# Nanobody mutations against a toxin from Ekhidna

Target, a toxin from Ekhidna: MGLNEGYILSEPAENDLDDIFFYSLQYGDKPAVDYQEKLISTFKRLGKYPNSGITRDDIRKGLRQTISEKHAIFYRIRDGYVFILRILHHSRDVERYF

Starting nanobody, numbered sequentially along the chain: DVQLQESGGGSVQAGGSLTLSCTASGLTYRYRIMGWYRQAPGKERELIATIDSRDRIIYKDSVQGRFIITRDNTGDNTKSTVTLQMNRLKPEDTAVYYCNTRYVFSGGSTWGQGTRVTVSS

Backbone model:
């Protein structure tokens, strides 16, 4: 098995995660922490099961997507890991980001 | 591991001011969210002010306009100091104030030991 944790966040995805956490703080510390933990748990699950998300070749070749709560996580599979590209609210017009 | 050092607490009369300081070391400041929480006797700990790595700020409504959070990084990425300027203090601001830092990619947070603030009428 060649995967250690199995995922890497792109810089835009890191910014997305930071934005989501900061936004979530307006609803309280515990909800923000709980939501972030769900997102991170999803990243770890993608690292273990890279093909578990749906394909989104309709948007960009090789793009994949999974949903965690209110956000879509967009990623590609690279040699030995999942590369997380963006974490976007499900209401967003996704094509503008790719 | 992240280490937090808090200082600046004490006793003041209502209407007075205090400045709290918290220095976080041991991790880079990038994607670090630092905040101040407080816990009054018999109450739950509550977020009062927070600042992120892009200097975005949230204040609890009851302190907005009276408290000012700022962040100062040294010249390197290993230390961040966050200050909380507390103005026009009221007796209901009496609490133990805790610094907190959260490093987004580790999924956890670190708490300071707390510094006591007492505001007498």
């Amino acid at each position: 098995m060649g995967l250690n944790e199995g995922y890497i966040l792109s810089e835009p995805a890191e910014n997305d995660l930071d934005d989501i956490f900061f936004y979530s703080l307006q609803y309280g510390d515990k909800p923000a922490v709980d939501y972030q933990e769900k997102l991170i748990s999803t990243f770890k699950r993608l690292g273990k099961y890279p093909n578990s998300g749906i394909t989104r070749d309709d948007i960009r070749k090789g793009l994949r997507q999974t949903i965690s709560e209110k956000h879509a996580i967009f990623y590609r599979i690279r040699d030995g890991y999942v590369f997380i590209l963006r974490i976007l609210h499900h209401s967003r017009d996704v094509e503008r980001y790719f | 591991d992240v280490q937090l050092q808090e200082s600046g607490g004490g006793s003041v009369q209502a209407g007075g001011s205090l400045t709290l300081s918290c220095t976080a070391s041991g991790l880079t400041y990038r994607y670090r969210i630092m905040g101040w929480y407080r816990q009054a006797p018999g109450k739950e700990r509550e977020l009062i002010a927070t600042i992120d790595s892009r200097d975005r700020i949230i204040y609890k409504d009851s302190v907005q306009g009276r408290f000012i959070i700022t962040r100062d990084n040294t010249g390197d990425n290993t230390k961040s100091t966050v200050t909380l300027q507390m103005n026009r203090l009221k007796p209901e601001d009496t609490a133990v104030y805790y610094c907190n830092t959260r490093y987004v990619f580790s999924g956890g947070s670190t708490w300071g030991q707390g510094t006591r603030v007492t505001v007498s009428s």

All structures and binding outcomes described here were computed rather than measured.

## F105W

The F105W variant's predicted binding paralleled that of the starting design. In the binder's CDR3, Phe105 had rested against the target's Glu14 and Leu17. Tryptophan kept Glu14 and traded Leu17 for Leu9, so the larger ring moved the contact without apparent benefit. The start remained the working design.

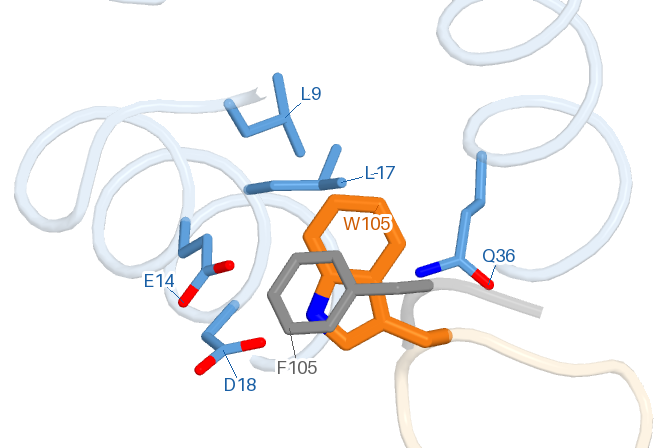
F105W near the target's Leu9, Glu14 and Leu17, with the old side chain gray, the new one orange and target residues blue. Throughout, dashed lines are the polar contacts of just the one model drawn; some don't hold up in repeat predictions, and the text doesn't count them.

## R102L

According to the prediction, the R102L candidate bound no differently from the working design. CDR3's Arg102 had lain against the target's Phe21 and Val33 and hydrogen-bonded to Gln36. Leucine retained only Phe21, but the nanobody shifted and its Ser53 and Arg54 made new contacts, which may have compensated. Arginine stayed.

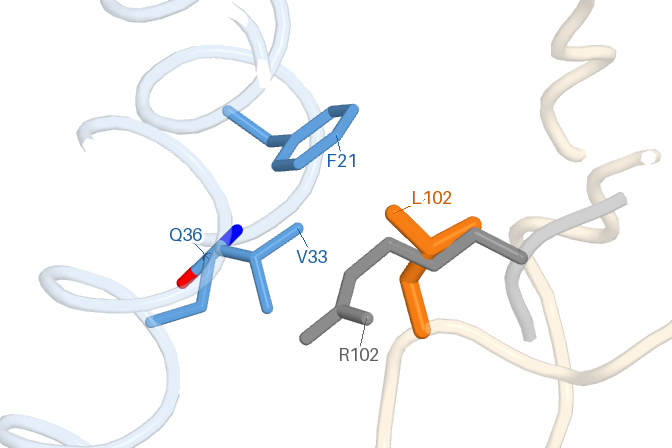
R102L with the target's Phe21, Val33 and Gln36.

## R54H

R54H seemed to hurt predicted binding and was dropped. Arg54, in CDR2, had formed salt bridges with the target's Asp18 and Asp19; with histidine, the complex could not be modelled reliably. A shorter, mostly neutral side chain was probably a poor partner for these carboxylates.

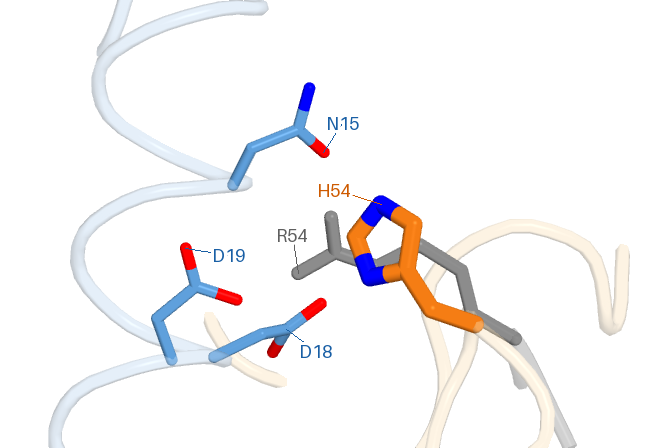
R54H beside the target's Asn15, Asp18 and Asp19.

## V104L

The V104L variant matched the working design in predicted binding. CDR3's Val104 had touched the target's Leu17, whereas leucine lay against Asp18, and the binder's Ser53 and Arg54 picked up contacts. The longer hydrophobic side chain was tolerated but not kept.

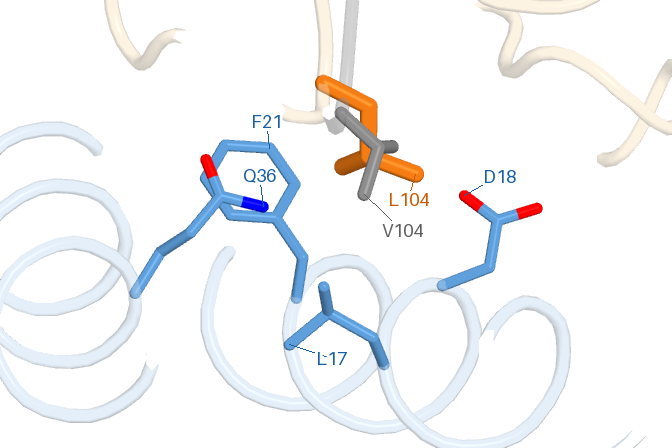
V104L among the target's Leu17, Asp18, Phe21 and Gln36.

## I58R

The I58R candidate was predicted to bind much like the working design. Ile58 of CDR2 had contacted the target's Phe22. Arginine preserved this, reached Leu25 and Gln26, and hydrogen-bonded to the Phe22 backbone. The cost of ordering a flexible, charged side chain may have cancelled those gains, and isoleucine stayed.

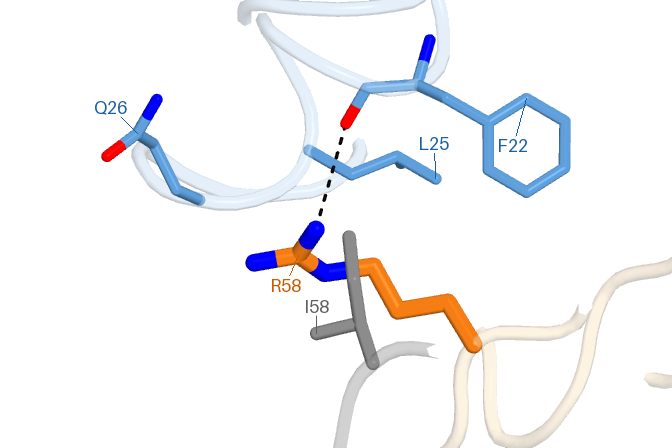
I58R with the target's Phe22, Leu25 and Gln26.

## R102F

R102F appeared to help modelled binding. Phenylalanine gave up arginine's hydrogen bond to the target's Gln36 but held both Phe21 and Val33. A rigid aromatic ring plausibly suited this hydrophobic patch better than a charged chain, while spanning more of it than leucine had. This candidate became the working design.

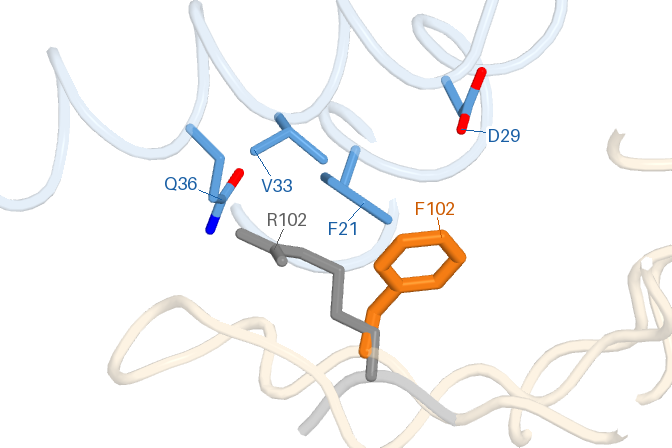
R102F near the target's Phe21, Asp29, Val33 and Gln36.

## F105V

The F105V variant far outperformed the working design in predicted binding. Phe105 had by now been touching the target's Met1, Leu9, Glu14 and Leu17; valine touched only Glu14. The binder's Tyr31 lost its hydrogen bond to Glu14 but settled against Asn15, while Leu47 reached the target's Asp29 and Ile58 its Leu25. Removing a bulky ring, which tryptophan had not done, may have let the whole nanobody seat better. F105V was carried forward alongside R102F.

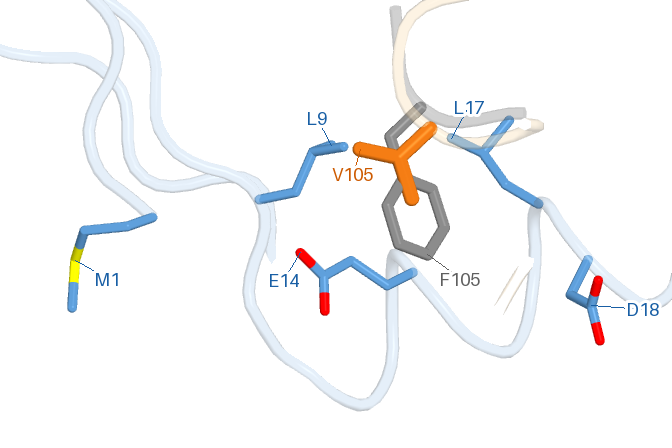
F105V with the target's Met1, Leu9, Glu14, Leu17 and Asp18.

## F102Y

In the prediction, the F102Y candidate bound about as well as the working design. Both rings lay against the target's Phe21, Val33 and Gln36, suggesting that the ring did the work and the hydroxyl added little. Phenylalanine was retained.

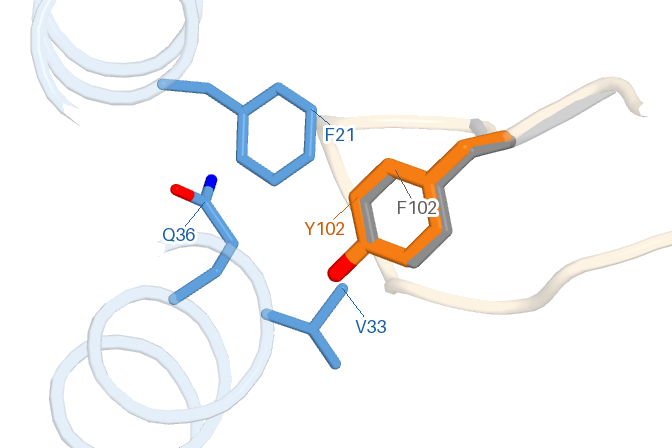
F102Y against the target's Phe21, Val33 and Gln36.

## V104T

V104T looked very damaging to predicted binding and was discarded. Threonine kept valine's contacts with the target's Leu17 and Phe21 and its backbone hydrogen bond to Gln36, even adding a hydrogen bond to Asp18. In CDR1, however, Arg30 lost the target's Glu11, and Tyr31 lost Glu14 and its hydrogen bond to Asn15. Since leucine had been tolerated earlier, polarity at this hydrophobic spot was the likely problem.

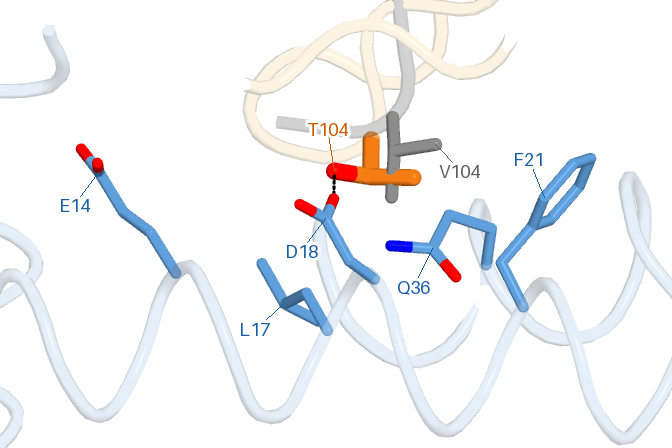
V104T among the target's Glu14, Leu17, Asp18, Phe21 and Gln36.

## D52K

The D52K variant underperformed the working design in computed binding. CDR2's Asp52 had sat near the like-charged Asp18 of the target, and lysine instead bridged to Asp19 and touched Phe22. But CDR1 rearranged: Arg30 moved from the target's Glu11 to Glu14, and Tyr31 lost its Glu14 contact and Asn15 hydrogen bond. That disruption apparently outweighed the better charge pairing and other new hydrogen bonds, so aspartate stayed.

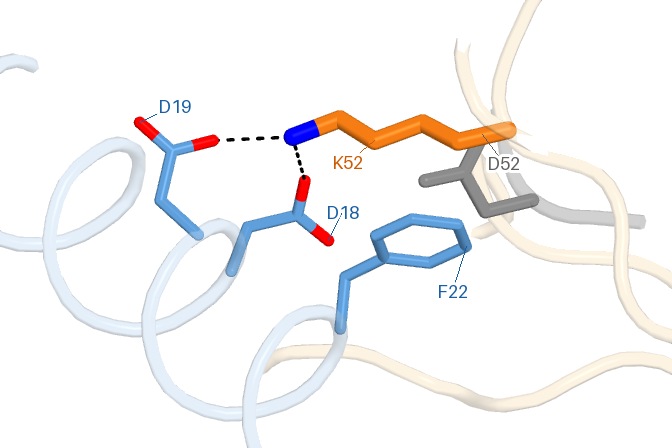
D52K beside the target's Asp18, Asp19 and Phe22.

## R30Y

The R30Y candidate was predicted to bind far worse than the working design. Arg30 of CDR1 had formed a salt bridge with the target's Glu11; tyrosine found no lasting partner, and neighbouring Tyr31 came away from the target's Glu14 and Asn15. The charge pair probably helped hold this loop in place, and arginine was kept.

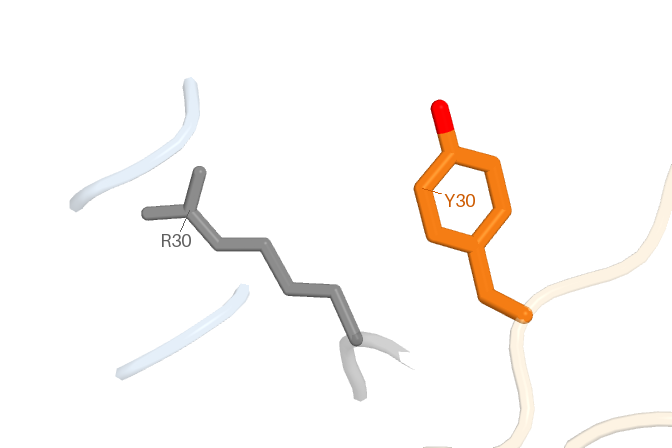
R30Y, with the old binder laid onto the new pose and no target residue close enough to be drawn.

## R56D

R56D seemed to hurt predicted binding severely and was rejected. CDR2's Arg56 had bridged to the target's Asp18 and Asp19 while leaning on Phe22. Aspartate left no dependable model of the complex, presumably because attraction to that acidic pair had become repulsion.

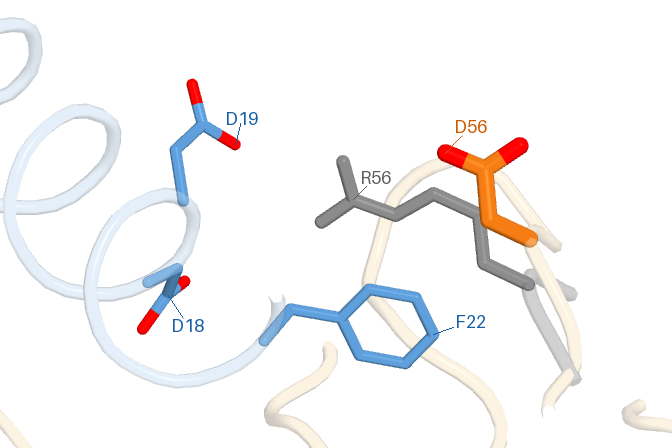
R56D with the target's Asp18, Asp19 and Phe22.

## G107V

The G107V variant fell far below the working design in predicted binding. Gly107, in CDR3, had only grazed the target's Gln36. Valine reached Glu37 and Ile40, but the binder lost the Arg30 salt bridge and Tyr31's hold on the target's Glu14 and hydrogen bond to Asn15. Added bulk or reduced backbone freedom may have disturbed the fit. Glycine stayed.

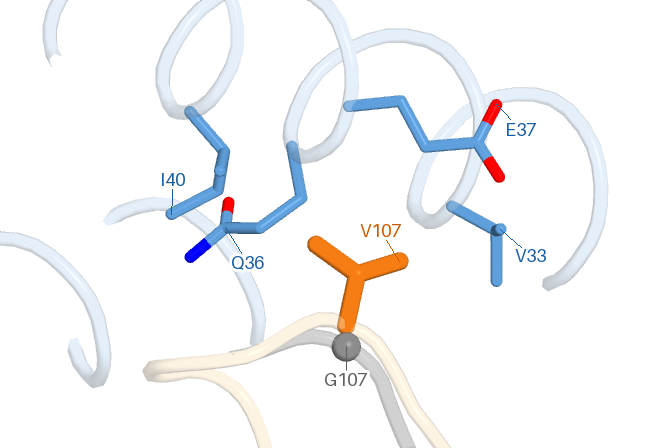
G107V near the target's Val33, Gln36, Glu37 and Ile40.

## R32P

According to the prediction, the R32P candidate bound worse than the working design. Neither residue at this CDR1 position held a persistent target contact, yet the adjacent Arg30 and Tyr31 lost interactions with the target's Glu11, Glu14 and Asn15. Proline's constrained backbone may have reshaped the loop, and it was not adopted.

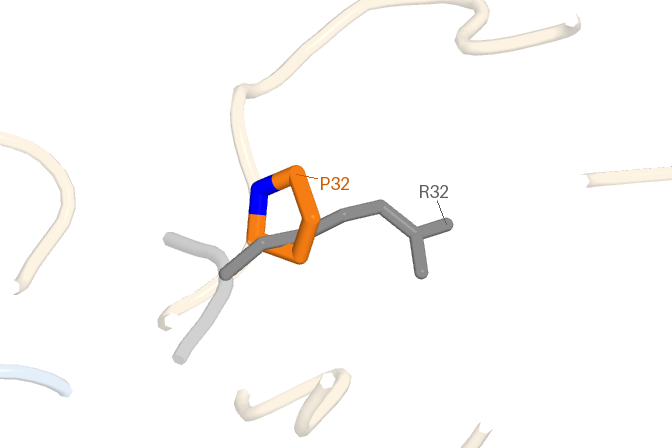
R32P, with no target residue close enough to be drawn.

## S106I

S106I appeared to weaken modelled binding greatly and was set aside. CDR3's Ser106 had just brushed the target's Gln36, and isoleucine made only glancing contact with Met1 and Ile40. Meanwhile the binder's Tyr31 lost the target's Asn15 and Asp18, suggesting that the larger hydrophobic side chain unsettled the interface while offering little itself.

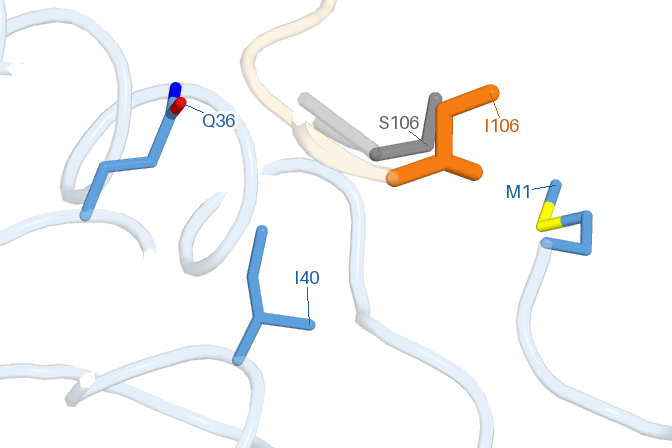
S106I with the target's Met1, Gln36 and Ile40.

## I58L

The I58L variant's predicted binding paralleled the working design's. Both isomers lay against the target's Phe22, Leu25 and Gln26. Together with the arginine result, this suggested a permissive position, and isoleucine remained.

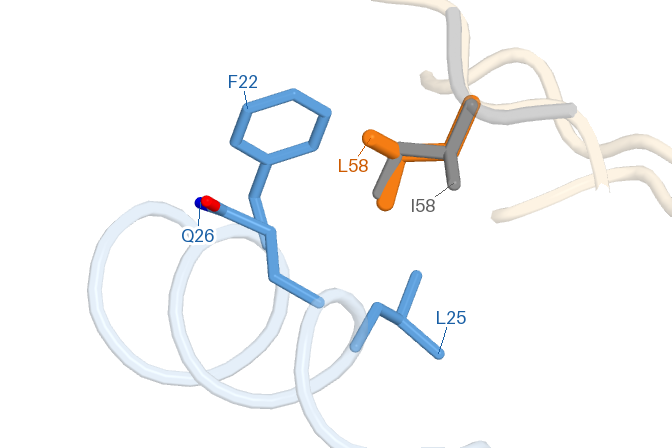
I58L against the target's Phe22, Leu25 and Gln26.

## Y31G

The Y31G candidate was expected to bind far worse than the working design. Tyr31 had covered the target's Glu14, Asn15 and Asp18 and hydrogen-bonded to Asn15; glycine scarcely reached Asp18. The binder's Arg54 and Arg56 also lost their salt bridges to that aspartate, so the ring probably helped position CDR2 as well. Tyrosine was retained.

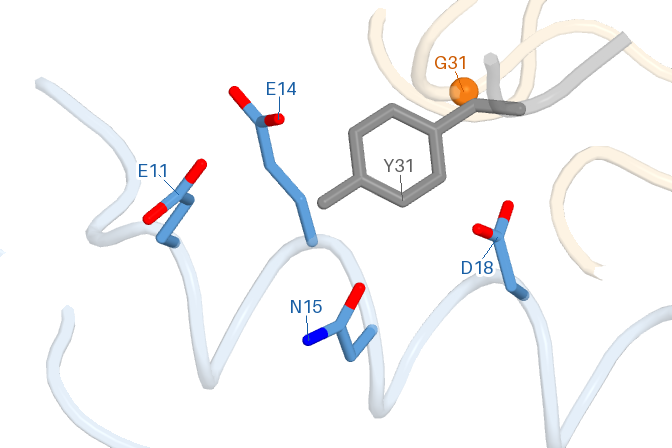
Y31G beside the target's Glu11, Glu14, Asn15 and Asp18.

## S106T

S106T seemed not to matter for predicted binding. Threonine, like serine, only skimmed the target's Gln36. A small hydroxyl-bearing residue apparently fitted where isoleucine had not, but serine stayed.

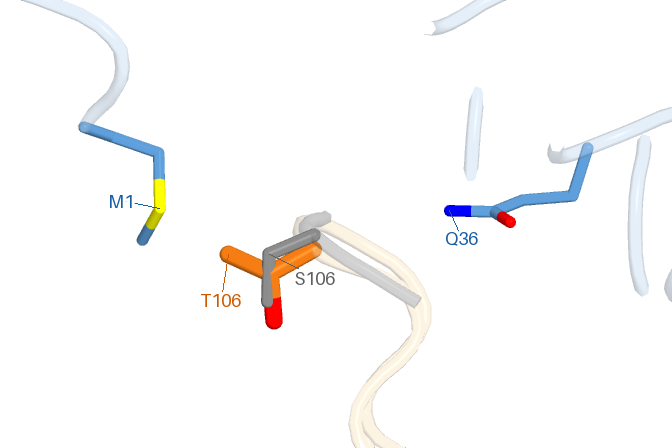
S106T near the target's Met1 and Gln36.

## V104Q

The V104Q variant's computed binding fell well short of the working design's, and it was dropped. Glutamine kept none of valine's contacts with the target's Leu17, Phe21 and Gln36. The nanobody shifted, and its Tyr31 left the target's Asn15 and Asp18. As with threonine, a polar group seemed ill suited to this hydrophobic surface.

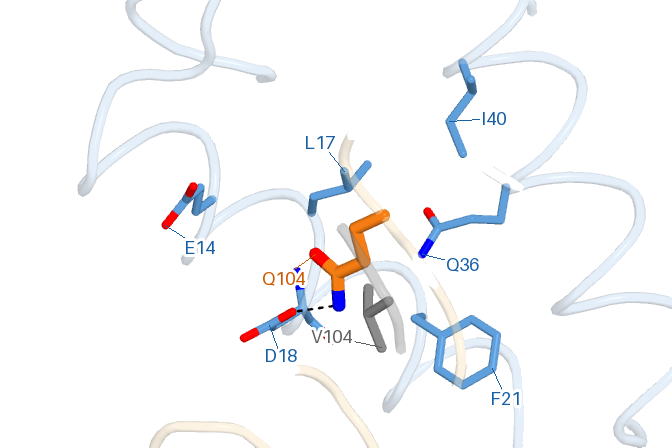
V104Q among the target's Glu14, Leu17, Asp18, Phe21, Gln36 and Ile40.

## The final design and what the target wants

The best design carried R102F and F105V. It was predicted to bind far better than the start, with moderate confidence in the modelled interface.

Final nanobody: DVQLQESGGGSVQAGGSLTLSCTASGLTYRYRIMGWYRQAPGKERELIATIDSRDRIIYKDSVQGRFIITRDNTGDNTKSTVTLQMNRLKPEDTAVYYCNTFYVVSGGSTWGQGTRVTVSS

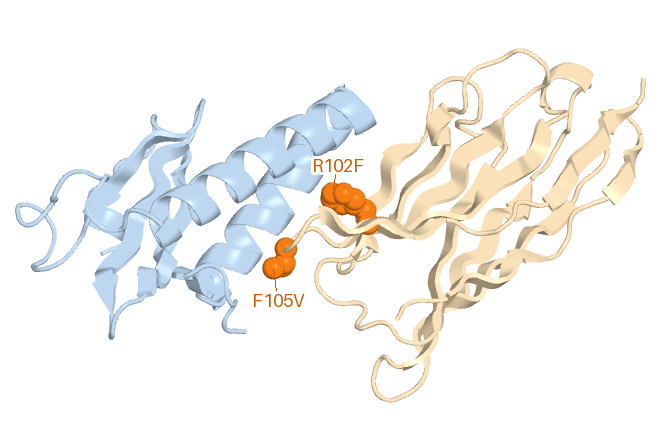
The final complex, with the target pale blue, the binder pale orange and the side chains that differ from the start as orange spheres.

The predictions favored a binder that met both the acidic and the hydrophobic parts of this helical surface. On the acidic side, they favored binder Arg30 opposite the target's Glu11, Arg54 and Arg56 opposite Asp18 and Asp19, and Tyr31 across Glu14, Asn15 and Asp18. On the hydrophobic side, they favored an aromatic ring at binder position 102 over the target's Phe21 and Val33, and an aliphatic residue at 104 by Leu17 and Phe21. Binder position 105 did better with valine than with a large ring, whereas 58, near the target's Phe22, accepted isoleucine, leucine or arginine.

The predictions disfavored removing the salt-bridging arginines or Tyr31, and likewise polar residues at binder position 104, bulky hydrophobic ones at 106 or 107, proline at 32 and lysine at 52. Several of those mutations made attractive local contacts while CDR1 lost its hold, so a new contact was best judged by what happened to the rest of the interface.